# Designing a nanobody against UPF0235 protein NIS_1507

The target is UPF0235 protein NIS_1507, from Campylobacterota: MWYKIEDDQVHMFIKAQPNASKNKIAGILGDSLKIAIKAPAVEGAANKELVKFLSKTFKVAKSDIVFASGETSKRKHIVMPYNKKIDDFIKELTQ

The starting nanobody, numbered sequentially along its chain: QVQLQESGGGLVQAGGSLRLSCAASGSGIIVGDMGWYRQAPGKEREFVAGITFFGDTKYADSVKGRFTISRDNAKNTVYLQMNSLKPEDTAVYYCAVEAGLSYGDGLDDPDTYDYWGQGTQVTVSS

A model of the two together, with the target as the first chain:
């Protein structure tokens, strides 16, 4: 499962795809949410752009978006506060 | 690959109503913004209405209050309820969809959309 909810936080398992022409959530592949990132495949740049994209998409402060693991890997484990925007996103994908 | 199937067009008298549907199909897809455009003979294609994944909408001024866009994300289907139809609404109506979810900006920008339907004719007689 590409997400789990624990203690008012959502855990997302993200496969980041750098060097994209724009930021977007591209689809679900296995146990990962694929996210295209408009940033070069240099880890610091891609991670910063990913955090910015998630912050804007789900209306979560950048400082509240935390890498639990995967800062240097393609499959990233990200934790952020669970909110209504995230709930709507999950519900719309599973209905 | 996303495939689009439009339906619901036809001939209707002025003041009448029609409901257009467009279903997007594909394995493992996330459909972002969805919208409707129209093209009357001899005119450029124009924006009618758009809706984000989260349900935010935008309408052309010419259809505000008469048309309602909606979507069913379980079916990846967008709808256009067209009420109080006028002869100037006569056009081929195209559905348009974005592959993947972005910020939701630019509902009226045709470059937002990656896939376009074949179109369905709406004819409003006076």
């Amino acid at each position: 499962m590409w997400y789990k909810i624990e203690d008012d936080q959502v855990h997302m398992f993200i496969k980041a795809q750098p060097n994209a022409s724009k930021n977007k959530i591209a689809g679900i592949l296995g146990d990962s949410l694929k996210i295209a990132i408009k940033a070069p495949a240099v880890e610091g740049a891609a991670n910063k752009e990913l955090v910015k994209f998630l912050s804007k998409t789900f209306k979560v402060a950048k400082s509240d978006i935390v890498f639990a693991s995967g800062e240097t890997s393609k499959r990233k484990h990200i934790v952020m506060p669970y909110n209504k925007k995230i709930d709507d996103f999950i519900k719309e994908l599973t209905q | 690959q996303v495939q689009l199937q439009e339906s619901g067009g036809g001939l209707v008298q002025a003041g009448g109503s029609l409901r257009l549907s467009c279903a997007a199909s594909g394995s493992g897809i996330i459909v972002g913004d969805m919208g409707w455009y129209r093209q009357a003979p001899g005119k450029e294609r124009e924006f009618v209405a758009g809706i984000t994944f989260f349900g935010d909408t935008k309408y052309a001024d010419s259809v505000k209050g008469r048309f309602t866009i909606s979507r069913d994300n379980a079916k990846n289907t967008v709808y256009l309820q067209m009420n109080s139809l006028k002869p100037e609404d006569t056009a081929v109506y195209y559905c348009a969809v974005e592959a993947g979810l972005s910020y939701g900006d630019g509902l009226d920008d045709p470059d937002t959309y990656d896939y376009w339907g074949q179109g369905t004719q709406v004819t409003v007689s006076s």

All structures and binding outcomes here come from computed models of the complex, not from measurement.

1. Would changing the binder's aspartate 33 to alanine and serine 102 to glycine be worthwhile? Yes, predicted binding improves, and this becomes the template. Position 33 in CDR1 makes no lasting contact either way, and position 102 in CDR3 only grazes the target. Nearby, the binder's Glu98 trades its salt bridge to target Lys22 for contact with Lys24, while binder Asp111 and Asp114 engage Lys22 and Lys24 respectively. The loop may settle better against these lysines, though neither change can be credited alone.

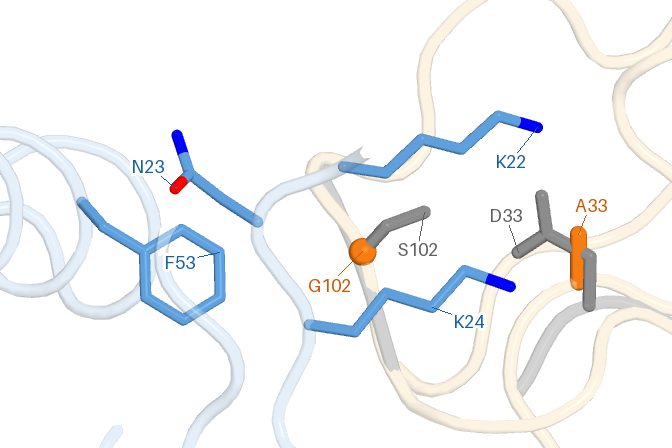
Serine 102 to glycine and aspartate 33 to alanine, with old side chains gray, new ones orange, and target Lys22, Asn23, Lys24 and Phe53 blue. Here and below, any dashes link polar atoms that lie close in one sampled model; the discussion ignores those that don't recur across predictions.

2. Does binding get better or worse with isoleucine 30 to phenylalanine and tyrosine 103 to histidine? Much worse, the models predict. In CDR1, the new ring keeps target Leu93 but exchanges Gly27 for Ile25 and Ala26. In CDR3, histidine still meets target Phe53 and Lys56 and adds Thr57, but lacks the tyrosine's hydrogen bond to Asn23. Either change could be responsible.

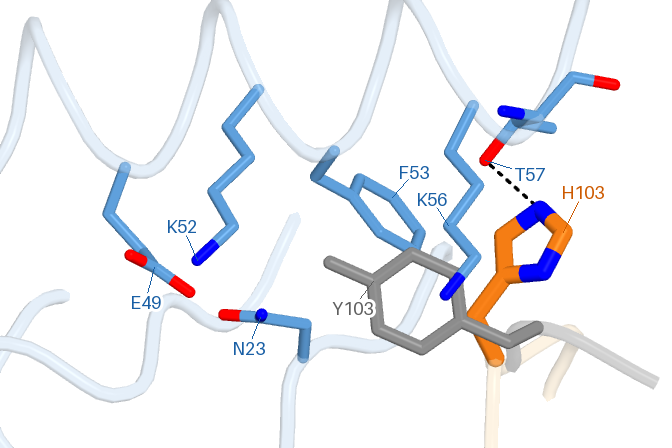
Tyrosine 103 to histidine, with target Asn23, Phe53, Lys56 and Thr57.

3. Is isoleucine 30 to phenylalanine alone positive, negative or null for predicted affinity? Negative. The ring retains target Gly27 and Leu93 and adds Ile25, so the contacts do not explain the decline. The drop is smaller than in trial 2, suggesting that the histidine also cost something there.

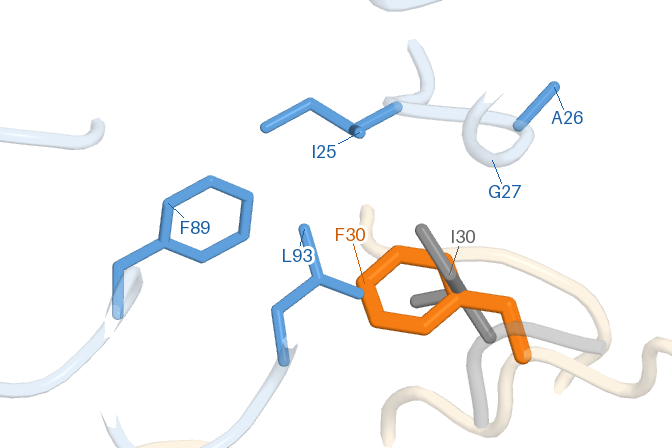
Isoleucine 30 to phenylalanine, with target Ile25, Gly27 and Leu93.

4. Does tyrosine 103 to phenylalanine help or hurt? It is predicted to hurt. The ring still lies against target Phe53 and Lys56, but removing the hydroxyl removes the hydrogen bond to Asn23. Giving up that polar contact with nothing in exchange is the likely cost.

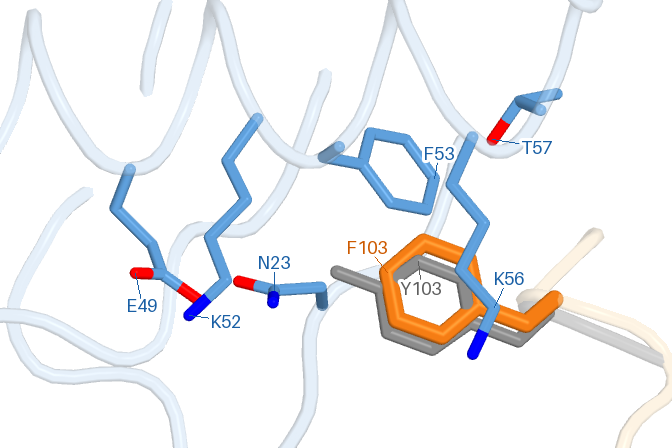
Tyrosine 103 to phenylalanine, with target Asn23, Phe53 and Lys56.

5. Does tyrosine 103 to aspartate favour binding or disfavour it? The prediction favours it, and it enters the template. Aspartate also gives up target Asn23 while staying against Phe53 and Lys56, but it brings negative charge beside that lysine, which now forms a salt bridge with binder Asp105. The binder's Phe54 and Leu101 gain target Phe58 and Thr57 respectively, although framework Asn73 loses its hydrogen bond to target Glu92. Better charge matching and closer packing probably outweigh the losses.

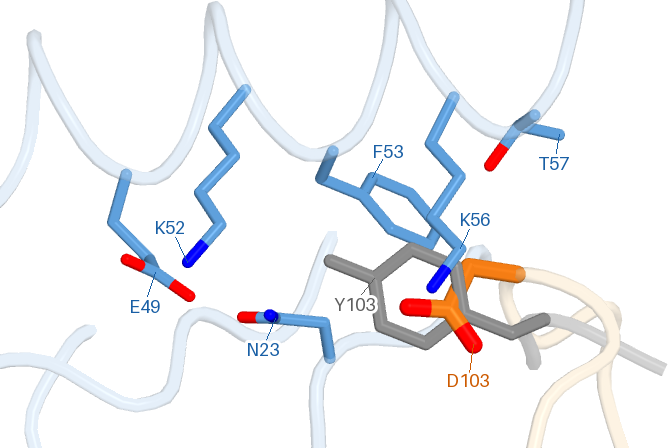
Tyrosine 103 to aspartate, with target Asn23, Phe53, Lys56 and Thr57.

6. Does a variant with aspartate 56 to serine and glycine 100 to arginine outperform the template? No, it is predicted to fall far short. In the template, Asp56 in CDR2 brushes target Lys85, and Gly100 in CDR3 brushes Ile25. The variant has no reliable modelled pose, so new contacts cannot be read. Both changes make the binder more positive, which may suit this lysine-rich surface poorly.

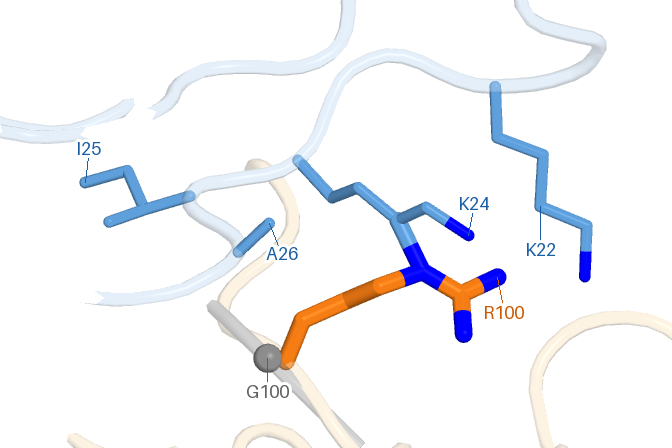
Glycine 100 to arginine, with target Lys22, Lys24, Ile25 and Ala26.

7. Would isoleucine 30 to phenylalanine with valine 31 to isoleucine be worth adopting? Yes, predicted binding improves, and both join the template. Where Ile30 reached only target Leu93, the ring rests against Phe89, Glu92 and Leu93, a helical patch with room for nonpolar contact. Binder Leu101 also gains target Phe58, while position 31 has no persistent contact before or after. The contrast with trial 3 could reflect Ile31, the presence of Asp103, or both.

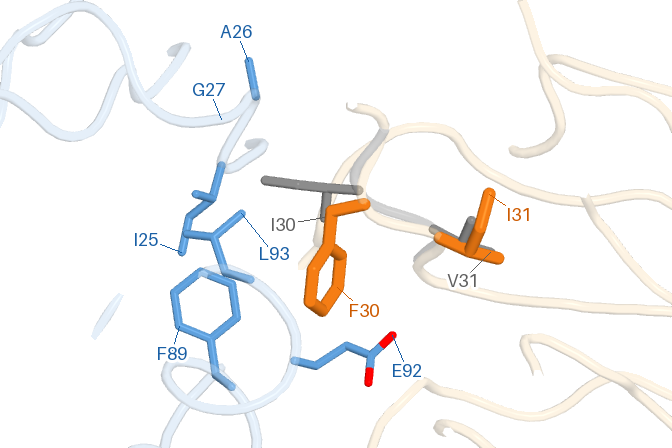
Isoleucine 30 to phenylalanine and valine 31 to isoleucine, with target Phe89, Glu92 and Leu93.

8. Is binding better or worse with leucine 107 to phenylalanine and threonine 112 to aspartate, both in CDR3? Worse, by prediction. Neither residue at 107 holds onto the target. Asp112 turns a glancing contact with target Lys22 into a salt bridge and a backbone hydrogen bond, but binder Asp111 loses its own bond to that lysine. The gain is thus partly a swap, and the contacts leave the decline unexplained.

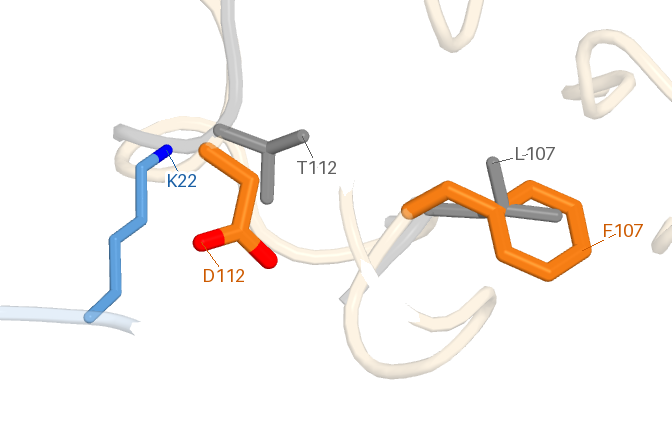
Threonine 112 to aspartate and leucine 107 to phenylalanine, with target Lys22.

9. How does aspartate 103 to leucine rate for predicted affinity? Strongly negative. In the current template, Asp103 has its own salt bridge to target Lys56. Leucine keeps touching target Phe53 and Lys56 but cannot pair with the charge. Elsewhere, binder Phe30 shifts from target Glu92 toward Ile25, Gly27 and Ile28, and binder Leu101 loses Thr57. As in trial 4, nonpolar contact alone seems insufficient here.

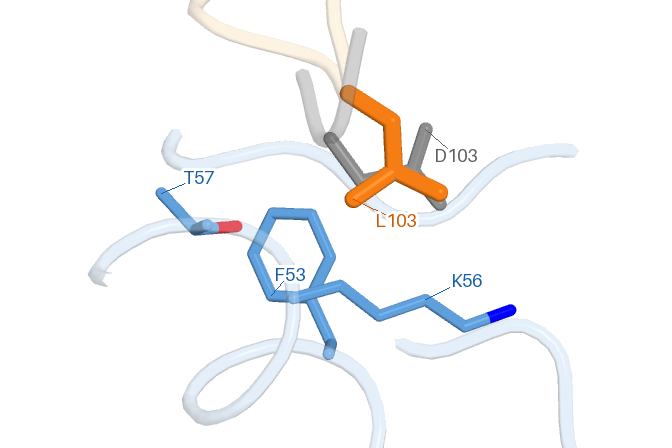
Aspartate 103 to leucine, with target Phe53, Lys56 and Thr57.

10. Do phenylalanine 30 to tyrosine and glycine 102 to arginine together help or hurt? They hurt badly in the prediction, which finds no dependable pose. Phe30 had covered target Phe89, Glu92 and Leu93, while Gly102 lay lightly against Asn23, Lys24, Phe53 and Thr57. A long, positive side chain may crowd that spot, but the trial does not separate the changes.

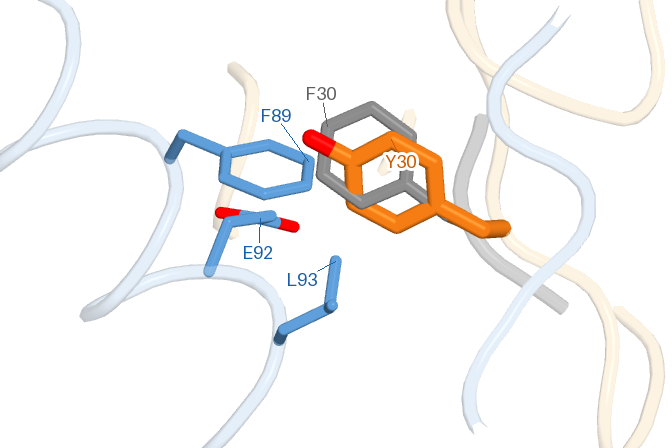
Phenylalanine 30 to tyrosine, with target Phe89, Glu92 and Leu93.

11. Do phenylalanine 30 to isoleucine and leucine 101 to arginine favour binding or disfavour it? They are predicted to disfavour it heavily, leaving no trustworthy pose. In CDR3, Leu101 had hydrogen-bonded backbone to backbone with target Ile25 and nestled among Ile25, Thr57, Phe58 and Phe89. Burying a charge there is probably costly. Ile30 supported a pose in earlier templates, which points toward the arginine without proving it.

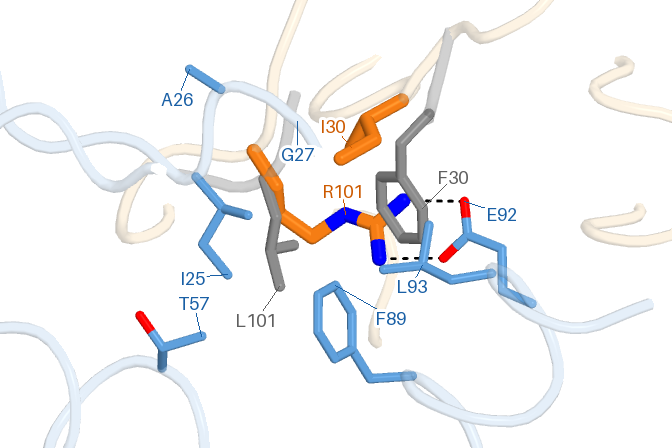
Leucine 101 to arginine and phenylalanine 30 to isoleucine, with target Ile25, Thr57, Phe89 and Leu93.

12. Does phenylalanine 54 to methionine, in CDR2, beat the template? No, its predicted binding is far weaker. The ring touches target Thr57, Phe58 and Lys85, whereas methionine keeps only the latter two. Both side chains are nonpolar, so the site probably wants the broad, rigid face of a ring.

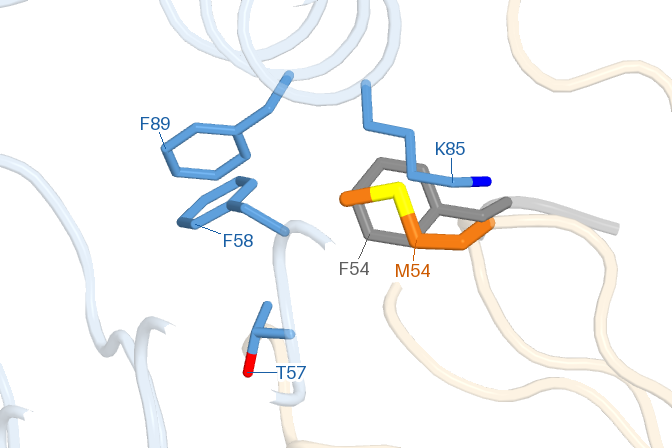
Phenylalanine 54 to methionine, with target Thr57, Phe58 and Lys85.

13. Would alanine 99 to isoleucine be worth keeping? Not especially: predicted binding barely changes, and the template stays. Both versions of this CDR3 residue make a backbone hydrogen bond to target Lys24. The larger side chain finds no new partner, which probably explains the indifference.

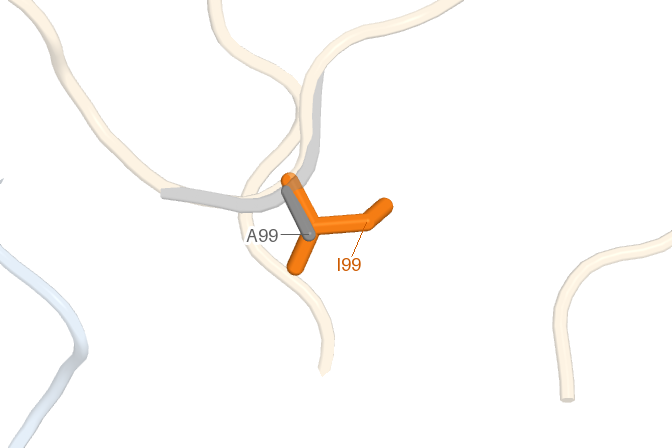
Alanine 99 to isoleucine, with no target residue near enough to be drawn.

14. Does binding get better or worse with phenylalanine 30 to tyrosine alone? Far worse, the models suggest. The ring keeps target Leu93 but leaves Phe89 and Glu92 for Ala26 and Gly27. Binder Leu101 loses target Thr57 and Phe58, and a new salt bridge from binder Asp56 to target Lys85 does not compensate. The added hydroxyl seems to fit the helical patch poorly, unsettling the neighbouring contacts.

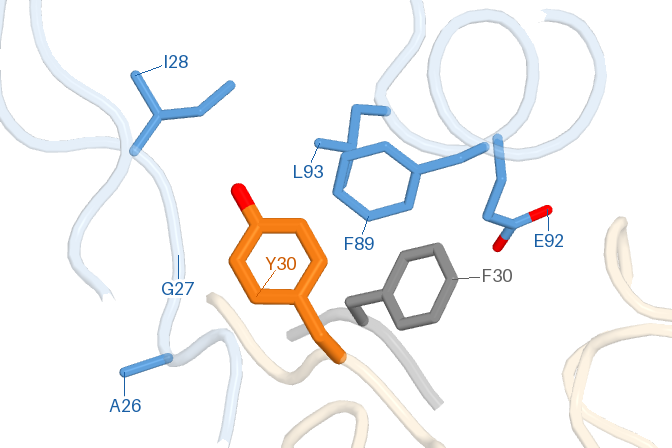
Phenylalanine 30 to tyrosine, with target Ala26, Gly27, Phe89, Glu92 and Leu93.

15. Are leucine 101 to asparagine and threonine 112 to glycine positive, negative or null for predicted affinity? Strongly negative, with no credible pose. Thr112 only skimmed target Lys22, whereas Leu101 sat among Ile25, Thr57, Phe58 and Phe89. A polar amide in that largely nonpolar pocket is the likelier problem, though glycine could also loosen the loop.

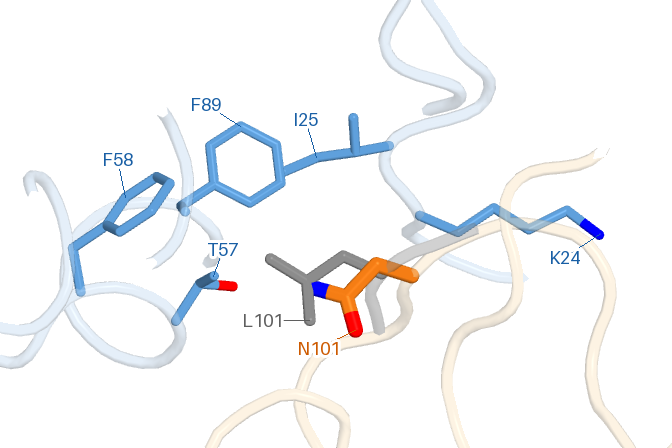
Leucine 101 to asparagine, with target Ile25, Thr57, Phe58 and Phe89.

16. Do phenylalanine 54 to glutamine and glycine 100 to proline help or hurt? They are predicted to hurt greatly. Glutamine keeps target Lys85 but abandons Thr57 and Phe58, instead touching Lys59 and hydrogen-bonding to the backbone of Lys56. Proline presses against target Lys24, which glycine had only grazed, and that lysine loses its contacts with binder Glu98 and Ala99. The binder appears to shift, and either the missing ring or the stiffened loop could be the cause.

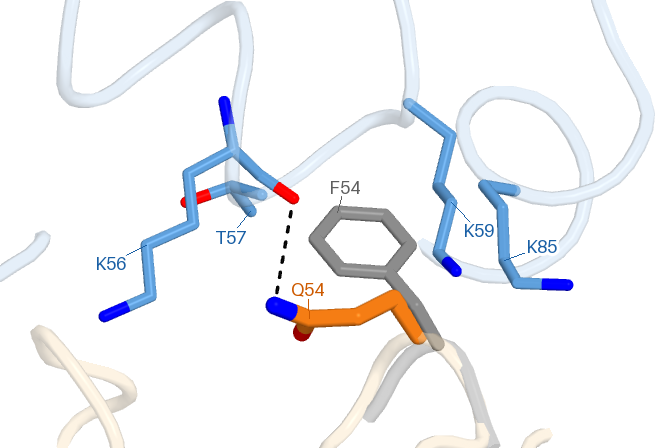
Phenylalanine 54 to glutamine, with the old binder laid onto the new pose beside target Lys56, Thr57, Lys59 and Lys85.

17. Does glycine 100 to arginine alone favour binding or disfavour it? The prediction sharply disfavours it. Arginine lies along target Lys24, Ile25 and Ala26, where glycine made only light contact, and binder Glu98 gains a salt bridge to Lys24. However, binder Ala99 loses its backbone hydrogen bond to that lysine, as it did in the proline variant. Glycine probably lets the loop sit correctly against this strand.

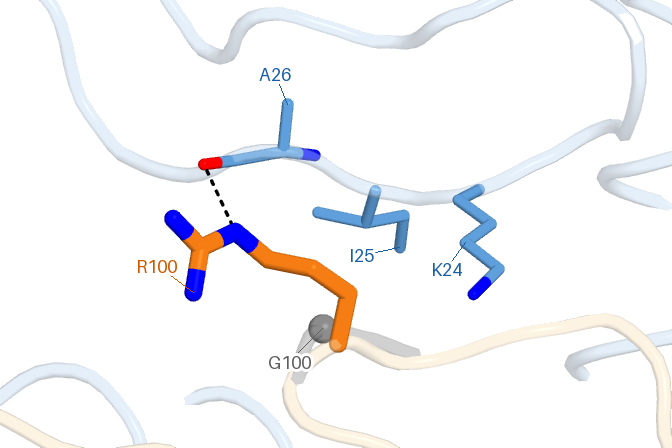
Glycine 100 to arginine, with target Lys24, Ile25 and Ala26.

18. Does leucine 101 to methionine outperform the template? No, it is predicted to do much worse. Methionine preserves the backbone bond with target Ile25 and still touches Ile25 and Phe89, but loses Thr57 and Phe58. Binder Phe30 and Phe53 also lose target Glu92 and Asp88 respectively. Leucine's branched shape seems to fill this pocket in a way that an unbranched chain does not.

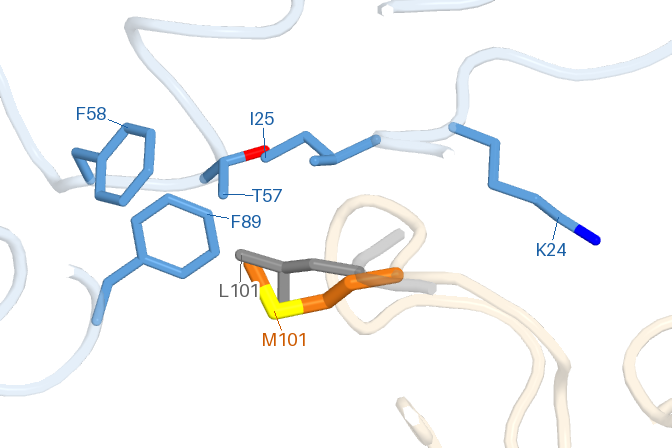
Leucine 101 to methionine, with target Ile25, Thr57, Phe58 and Phe89.

The best design is the template from trial 7, carrying Phe30, Ile31, Ala33, Gly102 and Asp103. Its interface is confidently modelled, and it is predicted to bind far better than the start: QVQLQESGGGLVQAGGSLRLSCAASGSGIFIGAMGWYRQAPGKEREFVAGITFFGDTKYADSVKGRFTISRDNAKNTVYLQMNSLKPEDTAVYYCAVEAGLGDGDGLDDPDTYDYWGQGTQVTVSS

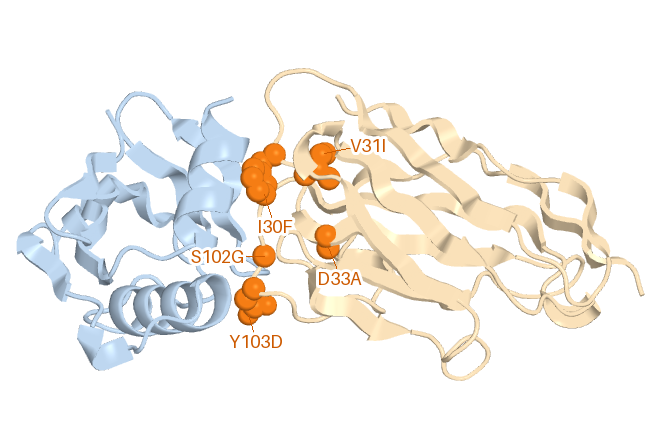
The final complex, with the target pale blue, the binder pale orange, and side chains that differ from the start as orange spheres.

What does this target want from a binder? The predictions favour a closely fitted nonpolar core. Leucine at binder position 101 sits among target Ile25, Thr57, Phe58 and Phe89, and phenylalanine at 54 covers Thr57, Phe58 and Lys85. The binder's Phe53, never varied, meets target Asp88, Phe89 and Glu92. Phenylalanine at 30 suits target Phe89, Glu92 and Leu93, though it gains only in a design that also has Ile31 and Asp103.

Around that core, the models favour acidic residues facing the target's lysines: Asp103 and Asp105 at Lys56, Asp114 at Lys24, and Asp111 at Lys22. They also favour keeping glycine at binder positions 100 and 102, and preserving the backbone bonds from positions 99 and 101 to target Lys24 and Ile25. They argue against arginine at 100 to 102, methionine or polar residues at 54 and 101, tyrosine at 30, and purely nonpolar side chains at 103. Several variants gain a salt bridge and still lose predicted affinity, so a new contact should be weighed against whatever it displaces.